The target is phosphohistidine phosphatase from Pseudomonadota.

Target sequence: MPVSFRRLFLLRHAEAGRPPGTGDHERPLSEQGRDDAASMGVYMAQAGLLPQMALVSTATRTRSTWELVQKALPQLVPALFEGRIYESTPEAILAAIRTTAAEHESLIVVGHNPGMHRLALHLIGRADRNAFARLHSDYPPGSLAVIDFEVDAWTGITEHGGTLERFATPASQSD

Starting minibinder: MLTPEEFRREMRRYFKRFLKKALRRFKRMGFTEEELRDFEKMKRAKYEKYKDDGKDQLEFYKSYALSDDEFAR

The two are predicted to dock like this:
């Protein structure tokens, strides 16, 4: 019996500003961050990188990143806005992923570093060496890691169980 | 607040641990000995660039050095 396929998208929110009087949770995207998020959405649509479900941190910058990405996607993607992944640990993010219904074969998480970067490093067990070296080195705002698993449910994803399919940054998304 | 001397000491401490863990991880992923040498050279260059004042880089090294590689369920 063939093992099912799950695709995980880990998207770090795009560049954010800090206008005077703004708390961290409500920091907006910068103008550059808005452009980068919109461009990532176009890239994802053109590359056929189409999540079926989204888990988005409640922060303004992650919500805005998701809104701009989704605007470019060919279909509306259901989203859950999760306070538990706001500025959270890789463990908390992974726990949120594991609650996703098995019917969703692809899932995007829009969150924050260092949790997103560390989670990606935790889950990847196979990769193109150049792509892994780039991801290991830096995970800039607006960057997307695509990680594939051969599992029947999201509860089955494990340390080093994933294959890094690509790592795209705002500077290198066409490469 | 760390003095400049304390900062450099923590950078050196956590970079050493980070590098050891990173090289072990790359070896497990099948990097060749030549690639490992190139990787080490690049990581040491980045460390030298930030060793005196790279607060974000110190946090990354520390987080990586102290992470539990066995936390999966």
């Amino acid at each position: 019996m063939p093992v099912s396929f799950r695709r995980l998208f880990l998207l770090r929110h795009a560049e954010a500003g800090r206008p005077p009087g703004t708390g961290d949770h409500e920091r907006p995207l910068s103008e550059q961050g808005r452009d980068d998020a919109a461009s990532m959405g176009v890239y994802m649509a053109q590359a056929g990188l189409l999540p079926q479900m989204a888990l988005v941190s409640t922060a303004t910058r992650t919500r805005s990143t998701w809104e701009l990405v989704q605007k470019a996607l060919p279909q509306l993607v259901p989203a859950l806005f999760e306070g538990r992944i706001y500025e959270s640990t890789p463990e908390a993010i992974l726990a949120a992923i594991r609650t996703t219904a098995a019917e969703h074969e692809s899932l995007i998480v829009v969150g924050h570093n260092p949790g997103m970067h560390r989670l990606a490093l935790h889950l990847i067990g196979r990769a193109d060496r150049n792509a892994f070296a780039r991801l290991h080195s830096d995970y800039p705002p607006g960057s997307l890691a695509v990680i594939d698993f051969e599992v029947d449910a999201w509860t089955g994803i494990t340390e080093h169980g994933g294959t890094l399919e690509r790592f795209a940054t705002p500077a290198s998304q066409s490469d | 607040m760390l003095t400049p001397e304390e900062f450099r000491r923590e950078m050196r401490r956590y970079f050493k641990r980070f590098l050891k863990k990173a090289l072990r991880r790359f070896k497990r992923m099948g990097f060749t000995e030549e690639e490992l040498r190139d990787f080490e050279k690049m990581k040491r260059a980045k460390y030298e660039k930030y060793k005196d004042d790279g607060k974000d880089q110190l946090e990354f090294y520390k987080s990586y050095a102290l992470s539990d590689d066995e936390f999966a369920r």

Every structure and binding verdict here comes from computation, not from experiment.

Round 1 tries p.Phe60Ile in the binder's third helix, where Phe60 rests against target His117. How is binding affected?

Prediction: It isn't, really. Ile60 has no lasting contact with the target, which suggests the ring contributes little in this pose. The starting design remains the baseline.

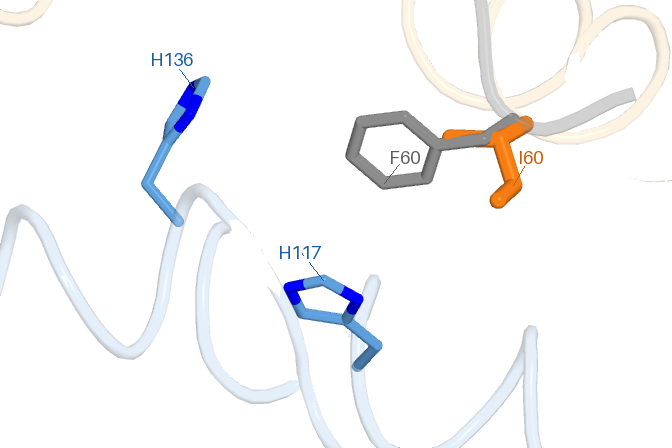
The p.Phe60Ile swap by target His117 and His136, with the old side chain gray, the new one orange and target residues blue. Throughout, dashed lines are the polar contacts of just the one model drawn; some don't hold up in repeat predictions, and the text doesn't count them.

Round 2 pairs p.Arg25Phe with p.Phe71Leu. In the binder's first helix, Arg25 hydrogen-bonds to the backbone of target Leu121 and Ile124 and touches Phe132 and His160. In its tail, Phe71 lies against target Glu91 and His122. Is the pair an upgrade?

Prediction: No, a large downgrade. The binder can no longer be placed reliably, so the contacts offer no explanation, and neither swap can be blamed alone.

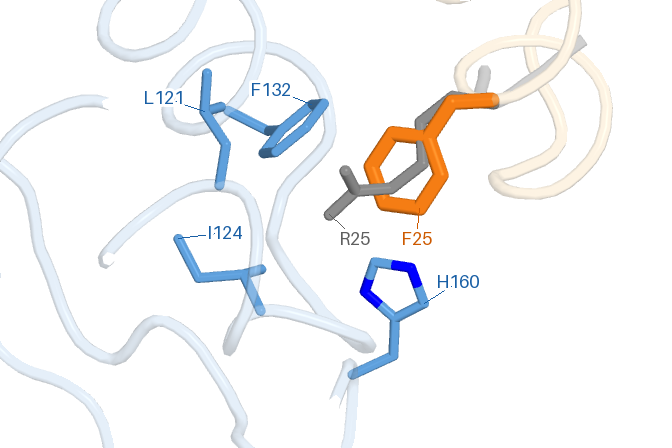
The p.Arg25Phe swap with target Leu121, Ile124, Phe132 and His160.

Round 3 makes p.Lys46Val in the second helix, where Lys46 hydrogen-bonds to the backbone of target Ser137. True or false: this variant binds less tightly than the baseline?

Prediction: False; it is modelled to bind far more tightly and becomes the baseline. Val46 nestles against target Ser137 and Asp138. The pose shifts, bringing binder Phe26, Phe39 and Met42 onto target Ala133, while binder Arg25 and Met29 give up some contacts. A short, nonpolar side chain may let the helix settle closer.

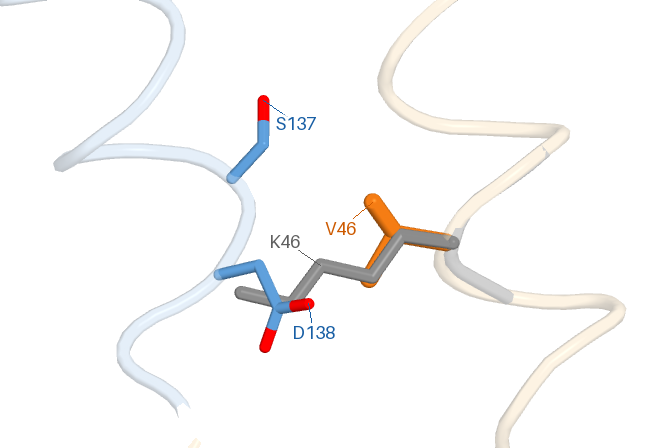
The p.Lys46Val swap by target Ser137 and Asp138, with the old binder overlaid on the new pose.

Round 4 combines p.Arg25Tyr and p.Lys43Ala. Arg25 now only grazes its target neighbors, while second-helix Lys43 hydrogen-bonds to target His136 and Ser137. How does the pair affect binding?

Prediction: Positively, and both swaps join the baseline. Tyr25 leans on target Phe132 and His136, Ala43 just brushes target Ser137, and binder Tyr64 gains contact with target Arg118. An aromatic ring may suit that ring-rich patch, though the two swaps' effects can't be separated.

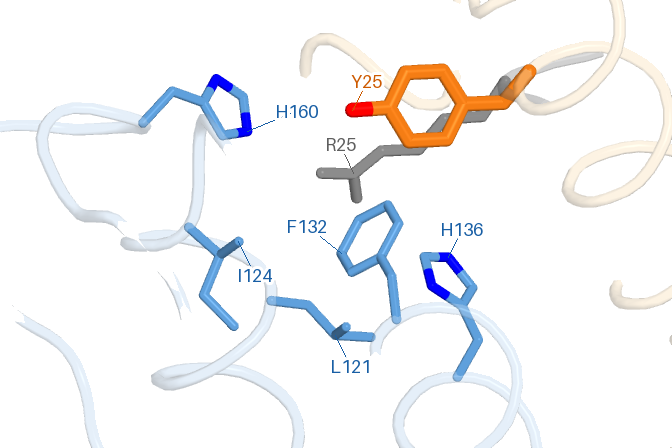
The p.Arg25Tyr swap amid target Leu121, Ile124, Phe132, His136 and His160.

Round 5 brings p.Phe18Tyr and p.Asp53Gly. First-helix Phe18 sits against target His136, and Asp53, in a binder loop, has no stable target partner. Is this an upgrade?

Prediction: Yes, an upgrade, and both carry forward. Tyr18 keeps the packing and adds hydrogen bonds to the backbone and side chain of target His136. Gly53 stays off the interface. The added hydroxyl is a plausible cause, but glycine could also help the loop turn.

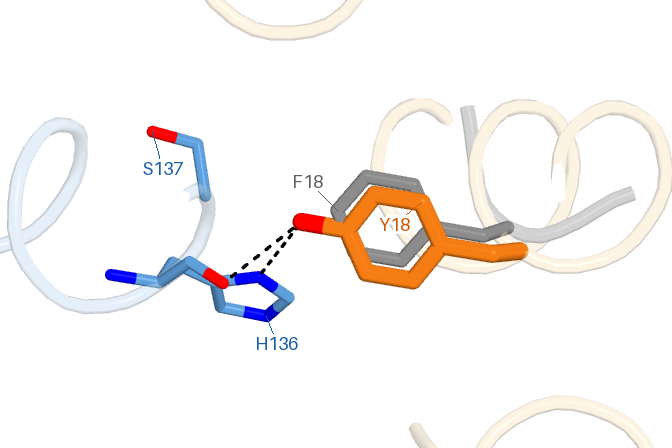
The p.Phe18Tyr swap beside target His136 and Ser137.

Round 6 tests p.Tyr18Asn with p.Tyr50Lys. Tyr18 holds target His136 as just described, and second-helix Tyr50 both touches and hydrogen-bonds to target Asp138. True or false: binding is weaker than the baseline's?

Prediction: True, computed binding is far weaker, so the baseline stands. Asn18 and Lys50 hardly reach those partners. Binder Met29 and Gly30 also lose backbone hydrogen bonds to target Arg129, and binder Lys49 loses its salt bridge to target Asp138. Probably neither replacement can supply tyrosine's combination of a broad ring and a polar tip.

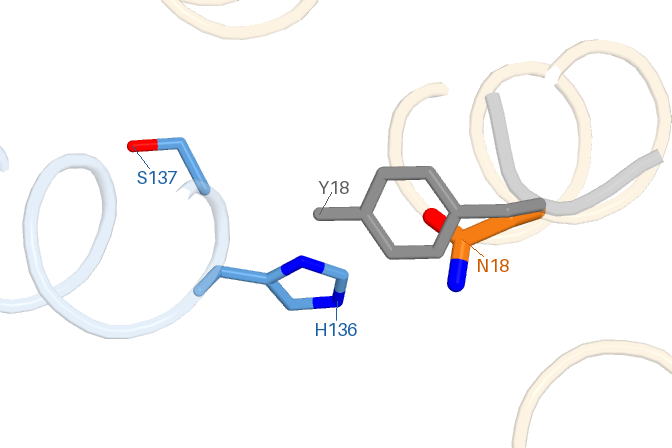
The p.Tyr18Asn swap beside target His136 and Ser137.

Round 7 is p.Met42Arg, at a second-helix position lying across target Ala133, Arg134 and Ser137. What happens to binding?

Prediction: Very little, and Met42 stays. Arg42 still meets target Arg134 and Ser137, though not Ala133. Its long hydrocarbon stem may stand in for methionine.

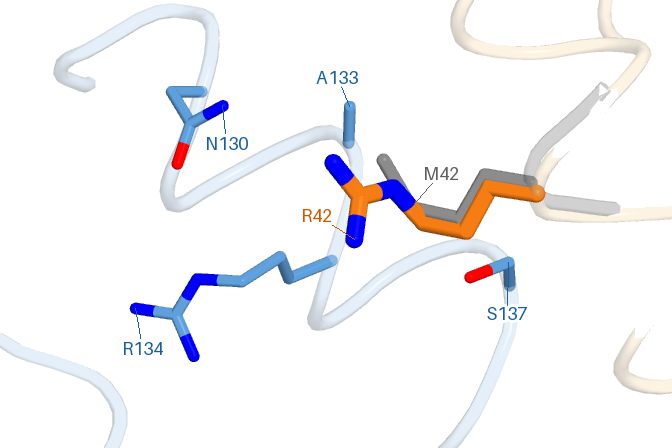
The p.Met42Arg swap with target Asn130, Ala133, Arg134 and Ser137.

Round 8 turns to p.Phe39Arg in the same helix, where Phe39 covers target Ala133. Is it an upgrade?

Prediction: No, a downgrade, and it is dropped. Arg39 still reaches target Ala133, while binder Met29 loses its backbone hydrogen bond to target Arg129. A charged group is likely a poor match for alanine's methyl, especially with target arginines nearby.

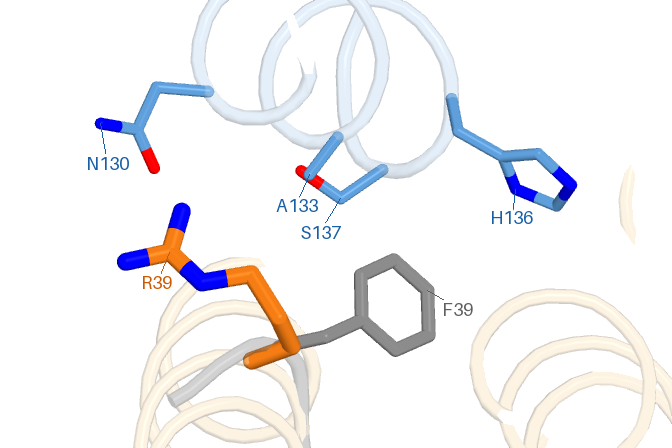
The p.Phe39Arg swap with target Asn130, Ala133, His136 and Ser137.

Round 9 joins p.Phe31Met and p.Glu35Ile. Loop residue Phe31 presses on target Arg129, and second-helix Glu35 forms a salt bridge with it. True or false: this variant holds on less tightly than the baseline?

Prediction: False; expected binding is roughly equal, and neither swap is kept. Met31 and Ile35 both lie against target Arg129, so nonpolar contact may make up for the missing salt bridge.

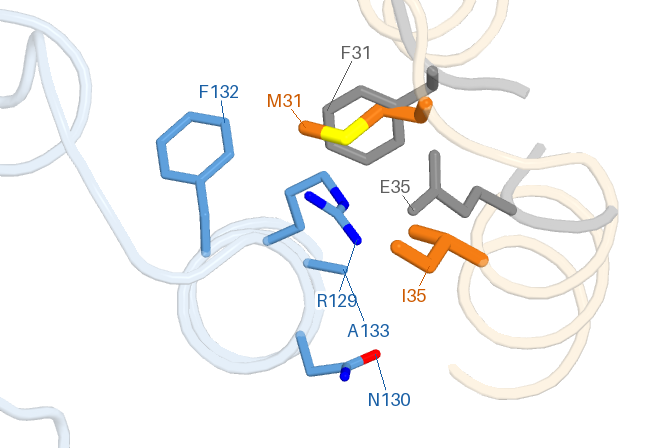
The p.Phe31Met and p.Glu35Ile swaps near target Arg129, Asn130, Phe132 and Ala133.

Round 10 revisits the ring over target Ala133 with p.Phe39Ile. How is binding affected?

Prediction: Hardly at all, and Phe39 remains. Ile39 keeps that contact. Binder Met29 loses the same hydrogen bond as in round 8, which suggests that arginine's charge, more than that bond, was the trouble there.

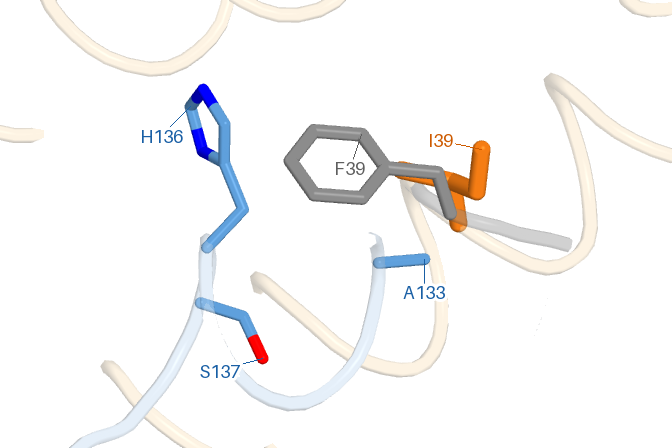
The p.Phe39Ile swap with target Ala133, His136 and Ser137.

Round 11 tries p.Lys49His in the second helix, where Lys49 makes a salt bridge with target Asp138. Is this an upgrade?

Prediction: No, more of a sidegrade, so the baseline holds. His49 finds no consistent partner. The bridge seems dispensable, perhaps because water competes for both charges.

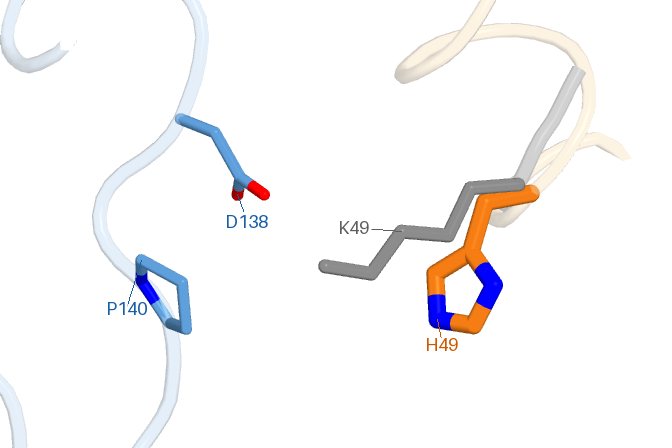
The p.Lys49His swap near target Asp138 and Pro140.

Round 12 couples p.Phe26Leu with p.Ala72Asp. First-helix Phe26 spans target Phe132, Ala133 and His136, while Ala72 in the tail makes no regular contact. True or false: the pair weakens binding?

Prediction: False; modelled binding is about the same, and the baseline is unchanged. Leu26 touches only target Phe132, and Asp72 remains unengaged. Binder Phe39 picks up target His136, possibly compensating for the smaller side chain.

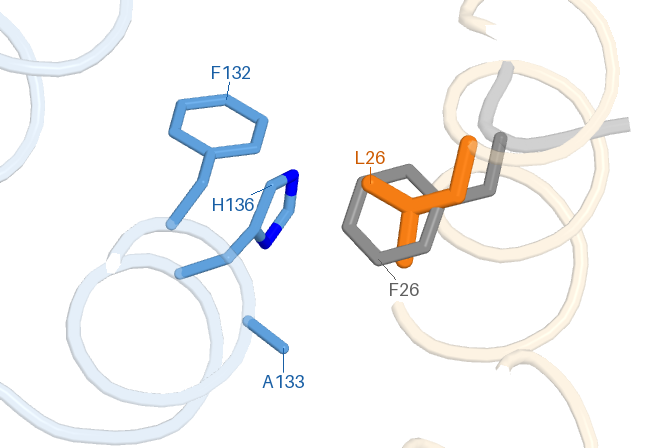
The p.Phe26Leu swap facing target Phe132, Ala133 and His136.

Round 13 makes p.Phe60Leu. In the current baseline, Phe60 contacts target His117, Arg118 and Leu121. How does binding respond?

Prediction: It barely moves, and Phe60 stays. Leu60 retains only target His117, and binder Ser63 and Tyr64 lose some interactions with target Arg118. A sizeable nonpolar side chain appears to be enough.

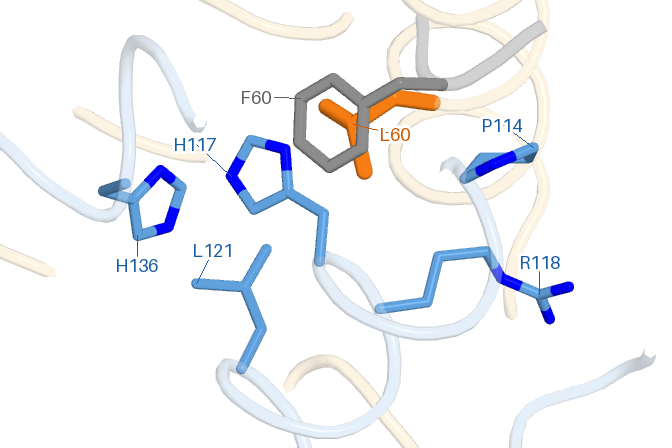
The p.Phe60Leu swap among target Pro114, His117, Arg118, Leu121 and His136.

Round 14 replaces the same ring, with the same partners, through p.Phe60Thr. Is that an upgrade?

Prediction: No, a downgrade, and it is set aside. Thr60 also touches only target His117, and the surrounding losses resemble leucine's, so contacts alone don't explain the difference. Threonine is smaller and more polar than leucine or isoleucine, and may bury this surface less well.

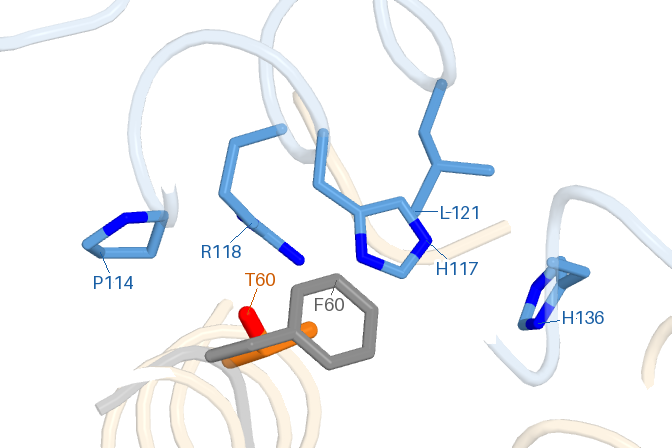
The p.Phe60Thr swap among target Pro114, His117, Arg118, Leu121 and His136.

Round 15 pairs p.Phe26Leu with p.Glu70Asp. Phe26 rests on target Phe132, Ala133 and His136, and Glu70 in the tail skims target His122. True or false: this variant binds more loosely than the baseline?

Prediction: False; the two are computed to bind about equally, and neither swap is adopted. Leu26 again keeps only target Phe132, with binder Phe39 reaching target His136. Asp70 lands near the like charge of target Glu159, which a mobile tail may tolerate.

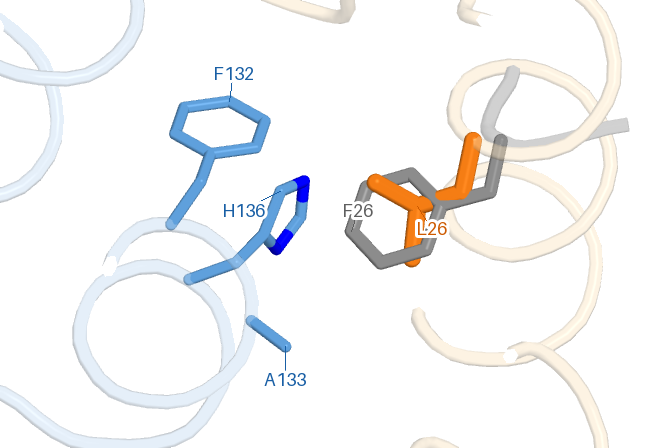
The p.Phe26Leu swap alongside target Phe132, Ala133 and His136.

Round 16 tests p.Tyr50Asn, replacing the side chain that touches and hydrogen-bonds to target Asp138. How is binding affected?

Prediction: Not appreciably, and Tyr50 stays. Asn50 loses steady contact with the target at little apparent cost. That points toward the loss of binder Tyr18 as the larger problem in round 6, although lysine at position 50 could carry its own penalty.

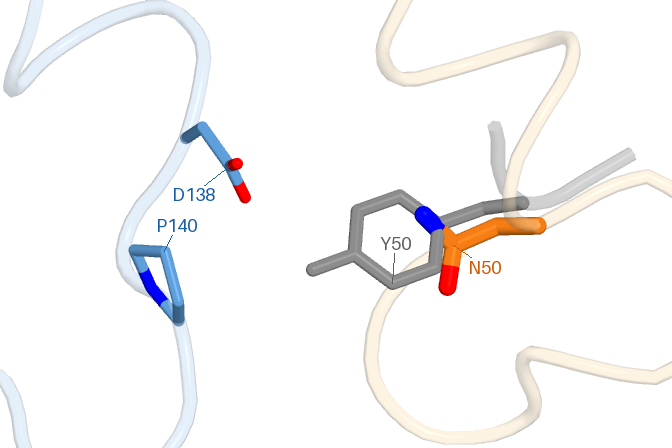
The p.Tyr50Asn swap near target Asp138 and Pro140.

The best design overall is the round 5 variant, carrying p.Phe18Tyr, p.Arg25Tyr, p.Lys43Ala, p.Lys46Val and p.Asp53Gly. Its interface is confidently modelled, and it is predicted to bind far better than the start.

Final sequence: MLTPEEFRREMRRYFKRYLKKALRYFKRMGFTEEELRDFEKMARAVYEKYKDGGKDQLEFYKSYALSDDEFAR

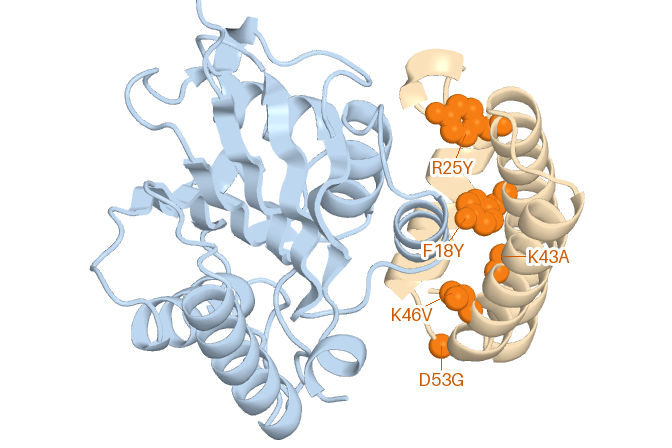
The whole final complex, with the target pale blue, the binder pale orange and side chains that differ from the start as orange spheres.

So what does this target want? The predictions favor a binder that fits closely along the target's stretch from Phe132 to Asp138 and surrounds His136 with aromatic rings. On the binder, the clearest preference is for compact, nonpolar valine over lysine at 46. Tyrosine at 18, hydrogen-bonding to target His136, and tyrosine at 25, against target Phe132, are also favored, though each arrives with a companion swap. Binder Ser63, Tyr64 and Phe71 extend the interface over target Arg118, Leu121 and His122, but none is tested alone.

Binder positions 39 and 60 call for hydrophobic bulk, which need not be aromatic. There is more latitude at 26, 31, 35, 42, 49 and 50, where giving up a salt bridge or some packing can leave predicted binding about level. The choices to avoid are arginine at 39, threonine at 60, Asn18 together with Lys50 and, at least in the starting design, Phe25 together with Leu71.